The target is a putative transglutaminase-like cysteine protease from Actinomycetes, or possibly one domain of it. Its binding site combines a helical surface bearing several charges with neighbouring loops and strands. The binder is a helical miniprotein of 83 residues.

Target sequence: MTGFVAEAELADYLGDDEVVDFRNPVVGAVVRELWARHGEGYARAAFEWVRDAVTHSMDAGDRRVTWRASDVVSQGTGLCYAKSHLLVGLLRAKGIPAGLCYQRLADGGGGFVLHGLVGVWVAEEGRWARVDPRGDKPGVLTEYSLGEERIAFAVDAAVGEVDYPTVYASGHPAVVDVLKRSSDCVVLCAGGLPGEL

Starting binder: MVDLSHLSPEEREKYYRGEFKELVKLQWEAALKRLKLLKEGKSVDDPEVRKARKREKAITRKLLELKKNFSPSDVRKEFAIPV

This is the structural model for those sequences.
Amino acid sequence: MTGFVAEAELADYLGDDEVVDFRNPVVGAVVRELWARHGEGYARAAFEWVRDAVTHSMDAGDRRVTWRASDVVSQGTGLCYAKSHLLVGLLRAKGIPAGLCYQRLADGGGGFVLHGLVGVWVAEEGRWARVDPRGDKPGVLTEYSLGEERIAFAVDAAVGEVDYPTVYASGHPAVVDVLKRSSDCVVLCAGGLPGEL
Amino acid sequence: MVDLSHLSPEEREKYYRGEFKELVKLQWEAALKRLKLLKEGKSVDDPEVRKARKREKAITRKLLELKKNFSPSDVRKEFAIPV
């Protein structure tokens, strides 16, 4: 979708940090495997690997709360935020500028919850596109598509849902701080998830 | 989709809801097969994993078509789709 806006210089979307720690050897091993196998198809392969090989924490029944890209690889699980952190790391590792995007979604109880996904720089078109490695659930199908969006959730503005337009170079503190202080994703998903940026 | 024009709106919704629930069960079975294979050490490129994923996607596409007959909030609530 047009209208997504960077908060920083493009080079900042290639960097590593505590959250997107793609220089960690654990992440590096995944990068090398995917690159060796797929070459020019790497970006799509990375997306599909995160979508399919990293189990969503609630689907896995895994109470651990991951937030570092390397921990997502090591533990094989993550919520939408953590899976997005890993995909950003895999893309940046091969020189593709990528960052974190968010949506505010109605939670069904009168409040909101944030969904995290990935912004990918489409250099030949000079724009950001969103991809969503969340993984499939009933009525949710995600694909690597830089043209027409194939993400987990479409926002409904009539009920206050929002596509936040900023592509963040780092995980947003409203999300990352919650993940860092949580030890149980079932408890977290039962009302502790951040509801807005 | 089957032609349901002879049914009342309530009868059509009951039919779609039943079909949706059945496909949800099949989608979970395909997803669990894929996850089991990965836990056993197979890669995402393994033919068995790819076959399970292909079935999972085919069922998910059918669910996307059926989803058009329901409000988004009904789908999220009924099937507890977490972010």

All structures and outcomes here are computational predictions, and real binding may differ. Each round makes replacements in the parent, the best design so far.

## Round 1: Q27S/R34Q

In the binder's first helix, Q27 grazes target residues D136, K137 and P138, while R34 hydrogen-bonds to the backbone of target D52. Predicted binding of Q27S/R34Q shows a loss relative to the parent, and no reliable complex emerges. Both side chains are shorter and may fall short of their partners, but their effects cannot be separated.

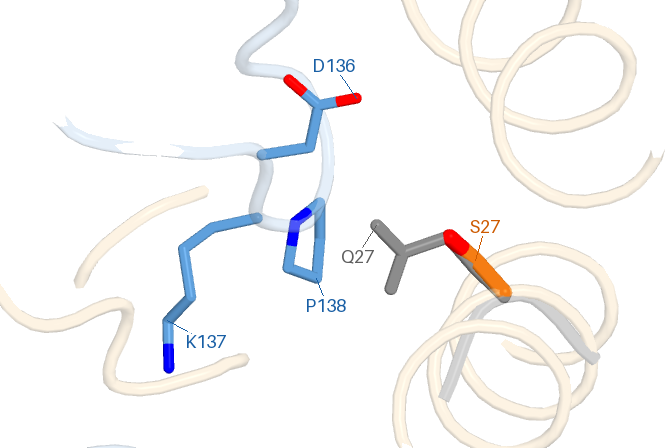
Q27S, overlaid on the parent's pose, with the old side chain in gray, the new in orange and target D136, K137 and P138 in blue. The close-ups each come from a single predicted structure, whose polar contacts are dashed; the text counts only contacts that most of the models share.

## Round 2: L63K

Binder L63, in the second helix, has no consistent target contact. With L63K in place, the target is predicted to be engaged less well. The variant cannot be placed with confidence. Lysine may bring a charge where nonpolar packing is needed, though no lost contact demonstrates this.

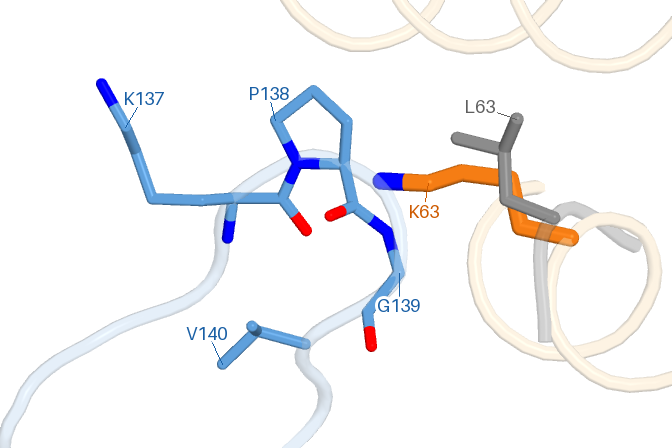
L63K, overlaid on the parent's pose, near target K137 to V140.

## Round 3: R34E

This replacement reverses the charge of binder R34, which bonds to the backbone of target D52. R34E makes for a worse predicted binder, again with no dependable pose. Glutamate cannot donate arginine's hydrogen bond, and the acidic D52 probably repels it.

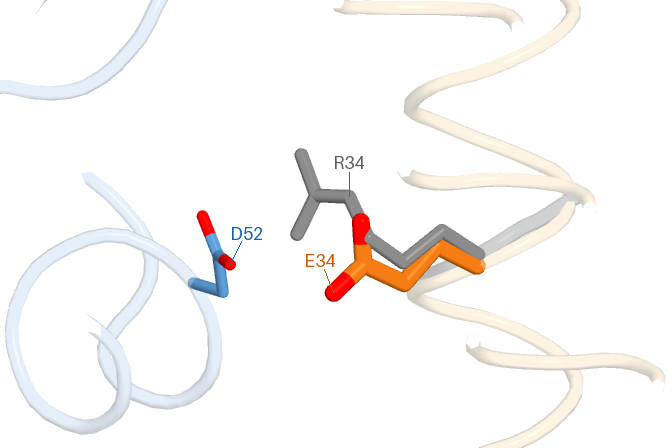
R34E, overlaid on the parent's pose, beside target D52.

## Round 4: A80G

Binder A80 lies in the C-terminal loop and makes no lasting target contact. The prediction for A80G is a far better binder, and it becomes the parent.

Glycine makes no steady contact either, but the interface shifts. Binder Q27, W28 and R34 gain packing on target K137, D59 and D52, respectively, while W28 leaves target K137 and binder I81 leaves target V140 and F153. Glycine permits backbone angles that alanine disfavors, which may let the tail settle more comfortably.

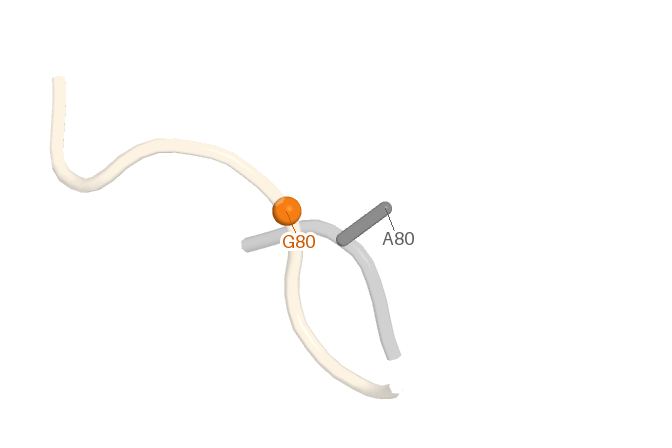
A80G, with no target residue near enough to show.

## Round 5: R53M/T60I

In the second helix, binder R53 forms salt bridges with target D52 and D136, despite the nearby positive R51. Binder T60 rests on target L141. Modelled binding of R53M/T60I shows a large loss, and its placement is uncertain. Removing the salt bridges is a plausible cause, but the bulkier isoleucine could also contribute.

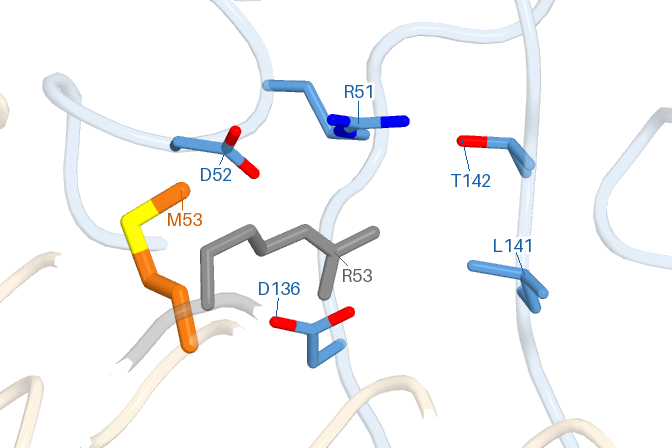
R53M among target R51, D52, D136, L141 and T142.

## Round 6: E56M

Binder E56, also in the second helix, only brushes target D136. With E56M in place, predicted engagement is much worse, and no convincing complex forms. The contacts do not explain this: removing an acid from beside another acid might have been expected to help.

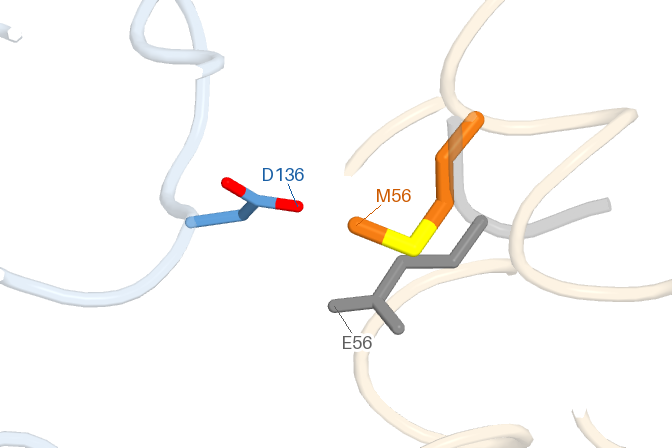
E56M beside target D136.

## Round 7: V24A/Q27Y

Binder V24 packs against target P138, and binder Q27 against target K137 and P138. V24A/Q27Y makes for a better predicted binder, and both replacements are carried forward.

A24 still meets P138. Y27 lies along target D136, K137 and P138 and hydrogen-bonds to the D136 backbone, while binder F20 gains contact with P138 and binder F79 loses it. Aromatic rings pack well against proline, and alanine may make room for closer approach, but this round cannot divide the credit.

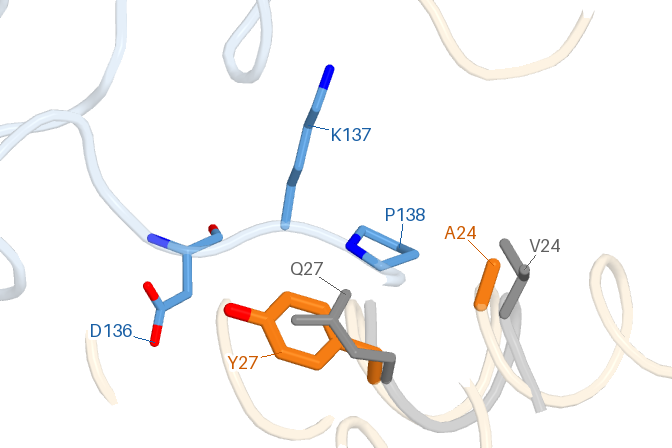
V24A/Q27Y against target D136, K137 and P138.

## Round 8: R76G

In the third helix, binder R76 packs on target A106, hydrogen-bonds to the A154 backbone and forms a salt bridge with E161. The prediction for R76G is a worse binder. Glycine keeps none of these contacts, which probably accounts for the loss, and it may also loosen the helix.

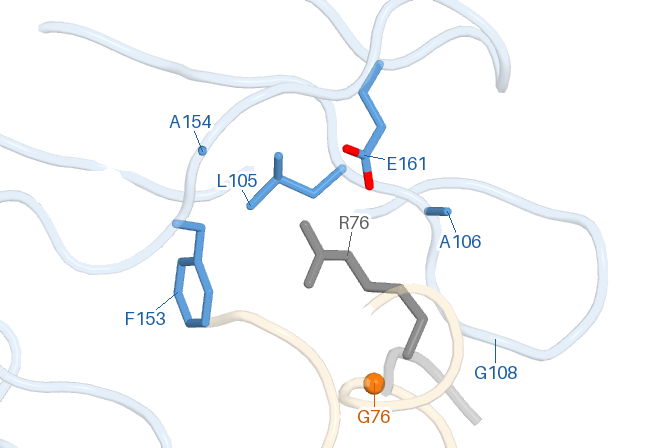
R76G near target A106, A154 and E161.

## Round 9: L35D

Binder L35, in the first helix, rests against target T55. Computed binding of L35D is about level with that of the parent, which is retained. Aspartate only skims target D52, A53 and T55. Binder R53 loses its salt bridge to D52, while binder L38, G41 and S43 gain contacts, so the changes may offset one another.

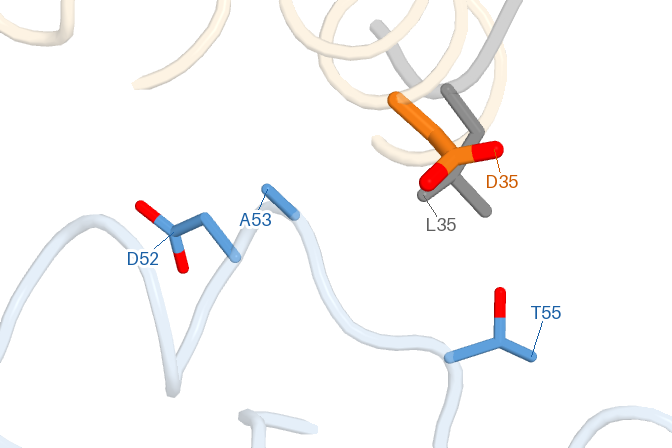
L35D beside target D52, A53 and T55.

## Round 10: V83R

The binder's last residue, V83, packs among target M58, V113 and L193, and makes backbone hydrogen bonds with target H56 and R134. With V83R in place, the target is predicted to be engaged far less well. Arginine touches target M58, C189 and L193, but the V113 contact and both hydrogen bonds disappear. A long, charged side chain probably fits this nonpolar pocket poorly and displaces the chain end.

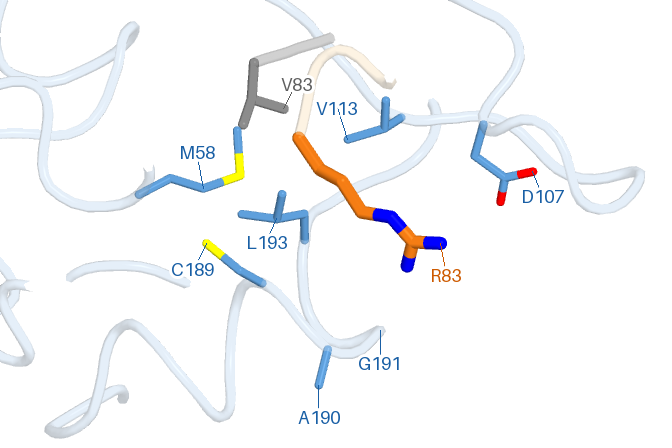
V83R among target M58, V113, C189 and L193.

## Round 11: L63W

In the current parent, binder L63 packs against target P138. L63W makes for a much worse predicted binder. Tryptophan reaches both P138 and G139, but binder F20, L64 and K67 lose their contacts with target P138, L141 and the G139 backbone, respectively. The large ring seems to crowd out its neighbours. Together with L63K, this suggests a need for a nonpolar residue of moderate size.

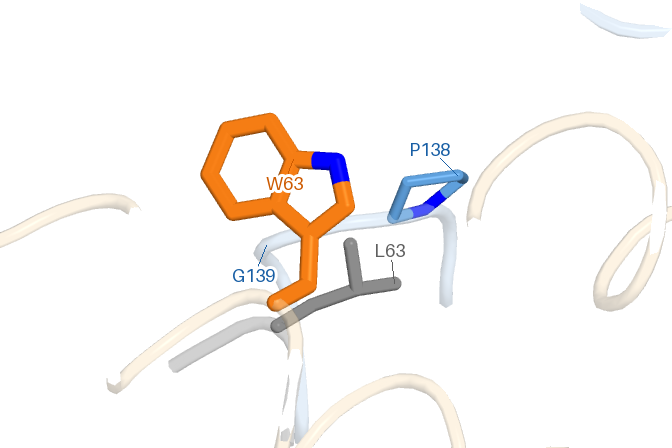
L63W against target P138 and G139.

## Round 12: E13D

Binder E13 sits in the first helix, with no stable target contact. The prediction for E13D is a worse binder. Aspartate also stays clear of the target, yet contacts elsewhere vanish, including that of binder R34 packing on target D52. Aspartate's lower helix propensity may matter, but the contacts offer no direct explanation.

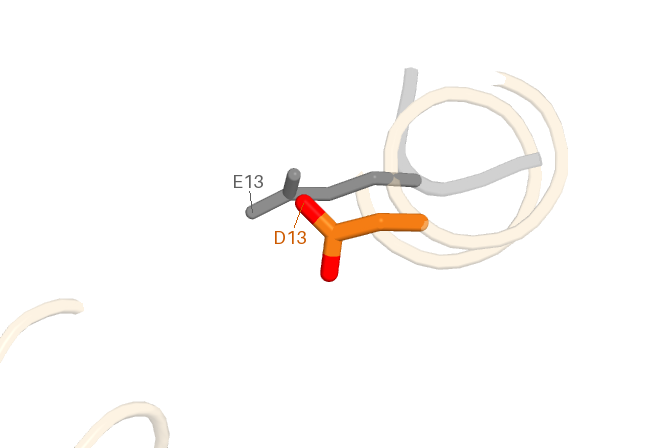
E13D, with no target residue within drawing range.

## Round 13: R61K/K67E

In the second helix, binder R61 grazes target L141, and binder K67 hydrogen-bonds to the backbone of target G139. Predicted binding of R61K/K67E shows a loss. K61 packs on L141, but E67 scarcely reaches G139. Glutamate cannot donate a hydrogen bond to a backbone carbonyl, making it the likelier cause, although neither replacement is tested alone.

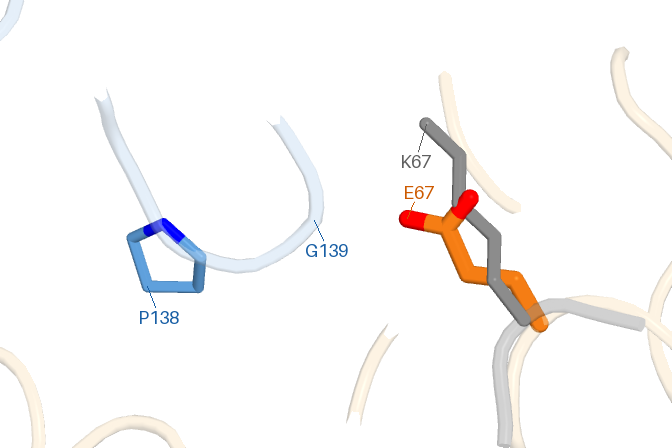
K67E near target P138 and G139.

## Round 14: V44I

Binder V44, in the loop between the first two helices, packs against target W49. With V44I in place, predicted engagement improves, and the variant becomes the parent. Isoleucine keeps W49 and also reaches target H38 and A45, while binder L38 and S43 gain packing on target D52 and R37. The extra carbon appears to fill spare room on this helical surface.

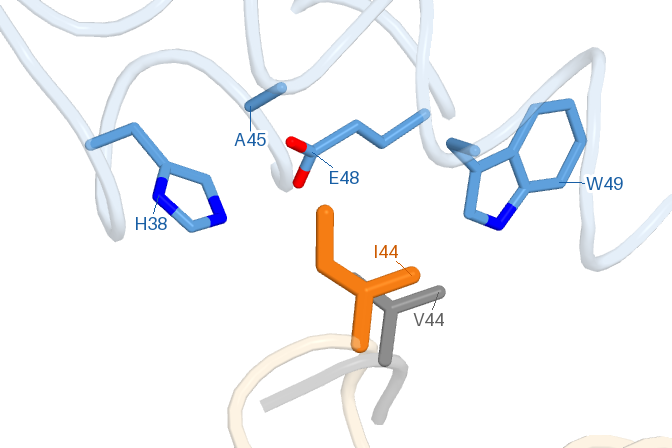
V44I among target H38, A45, E48 and W49.

## Round 15: L64F

Binder L64, in the second helix, lies against target G139 and L141. L64F makes for a far worse predicted binder. Phenylalanine makes only glancing contact with L141, and the packing just gained by binder L38, S43 and I44 is partly or wholly lost. The rigid ring probably cannot sit where leucine does and shifts the binder.

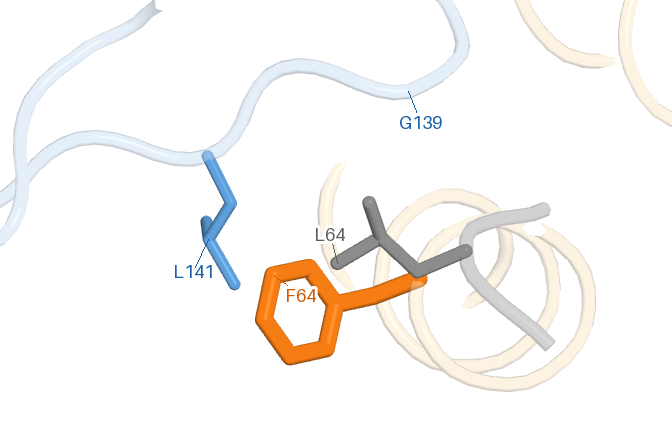
L64F beside target G139 and L141.

## Round 16: Y27L/L38W

Binder Y27 covers target D136 to P138 and bonds to the D136 backbone, while binder L38, in the same helix, packs on target D52 and A53. The prediction for Y27L/L38W is a much worse binder, without a trustworthy pose. Leucine lacks tyrosine's ring and hydroxyl, and tryptophan may be too large at position 38. Either could be responsible.

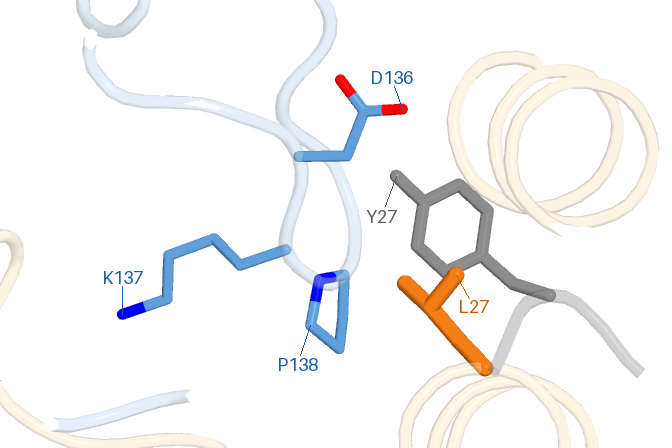
Y27L beside target D136, K137 and P138.

## Round 17: A24V

Binder A24 packs against target P138, and this replacement restores the starting valine. Computed binding of A24V shows a loss relative to the parent. Valine still touches P138, but binder F20 loses that contact and binder Y27 loses its packing on target D136. With tyrosine at position 27, the smaller alanine evidently helps, probably by letting its aromatic neighbours approach the loop.

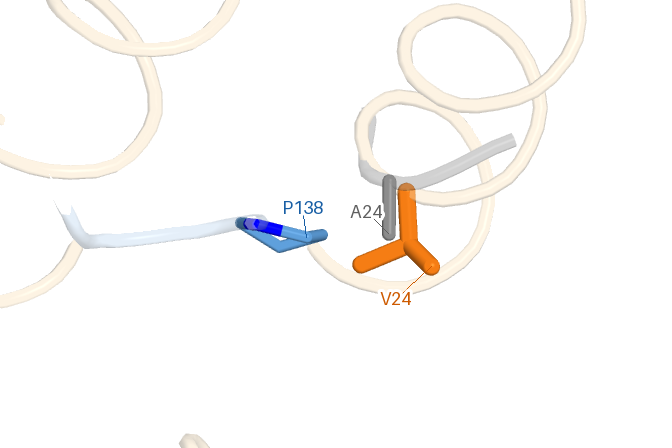
A24V against target P138.

## The final design

The best design is the round 14 variant, V24A/Q27Y/V44I/A80G. It has a confidently modelled interface and is predicted to bind far better than the starting design.

Final binder: MVDLSHLSPEEREKYYRGEFKELAKLYWEAALKRLKLLKEGKSIDDPEVRKARKREKAITRKLLELKKNFSPSDVRKEFGIPV

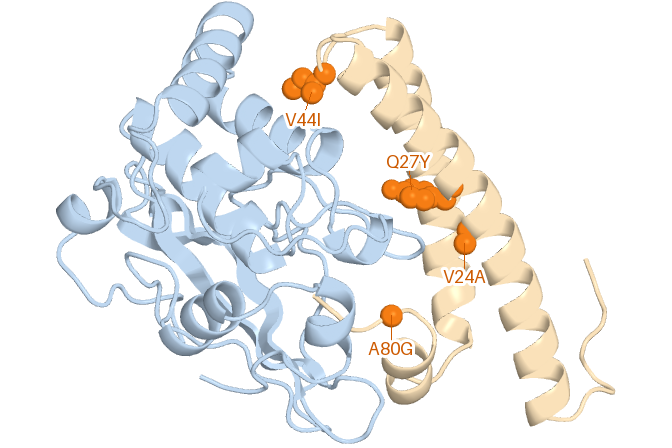
The whole final complex, with the target in pale blue, the binder in pale orange and side chains that differ from the start as orange spheres.

The predictions favor a close fit around the target's D136 to L141 loop. On the binder, that means a small residue at 24 paired with tyrosine at 27, and leucines at 63 and 64, where aromatic rings fare badly. On the target's helical surface, isoleucine at binder position 44 is preferred to valine. In the tail, the predictions favor glycine at 80 and a compact nonpolar residue at 83, facing target M58, V113 and L193.

They also favor keeping binder R34 and R76, which reach target D52 and E161. Binder R53 and K67 appear useful too, though each is changed only as part of a pair. Position 35 tolerates aspartate. The changes to avoid are an acid at 34, a positive charge at 63 or 83, and extra bulk against the target loop. Even residues with little or no target contact, such as binder E13 and E56, are predicted to matter.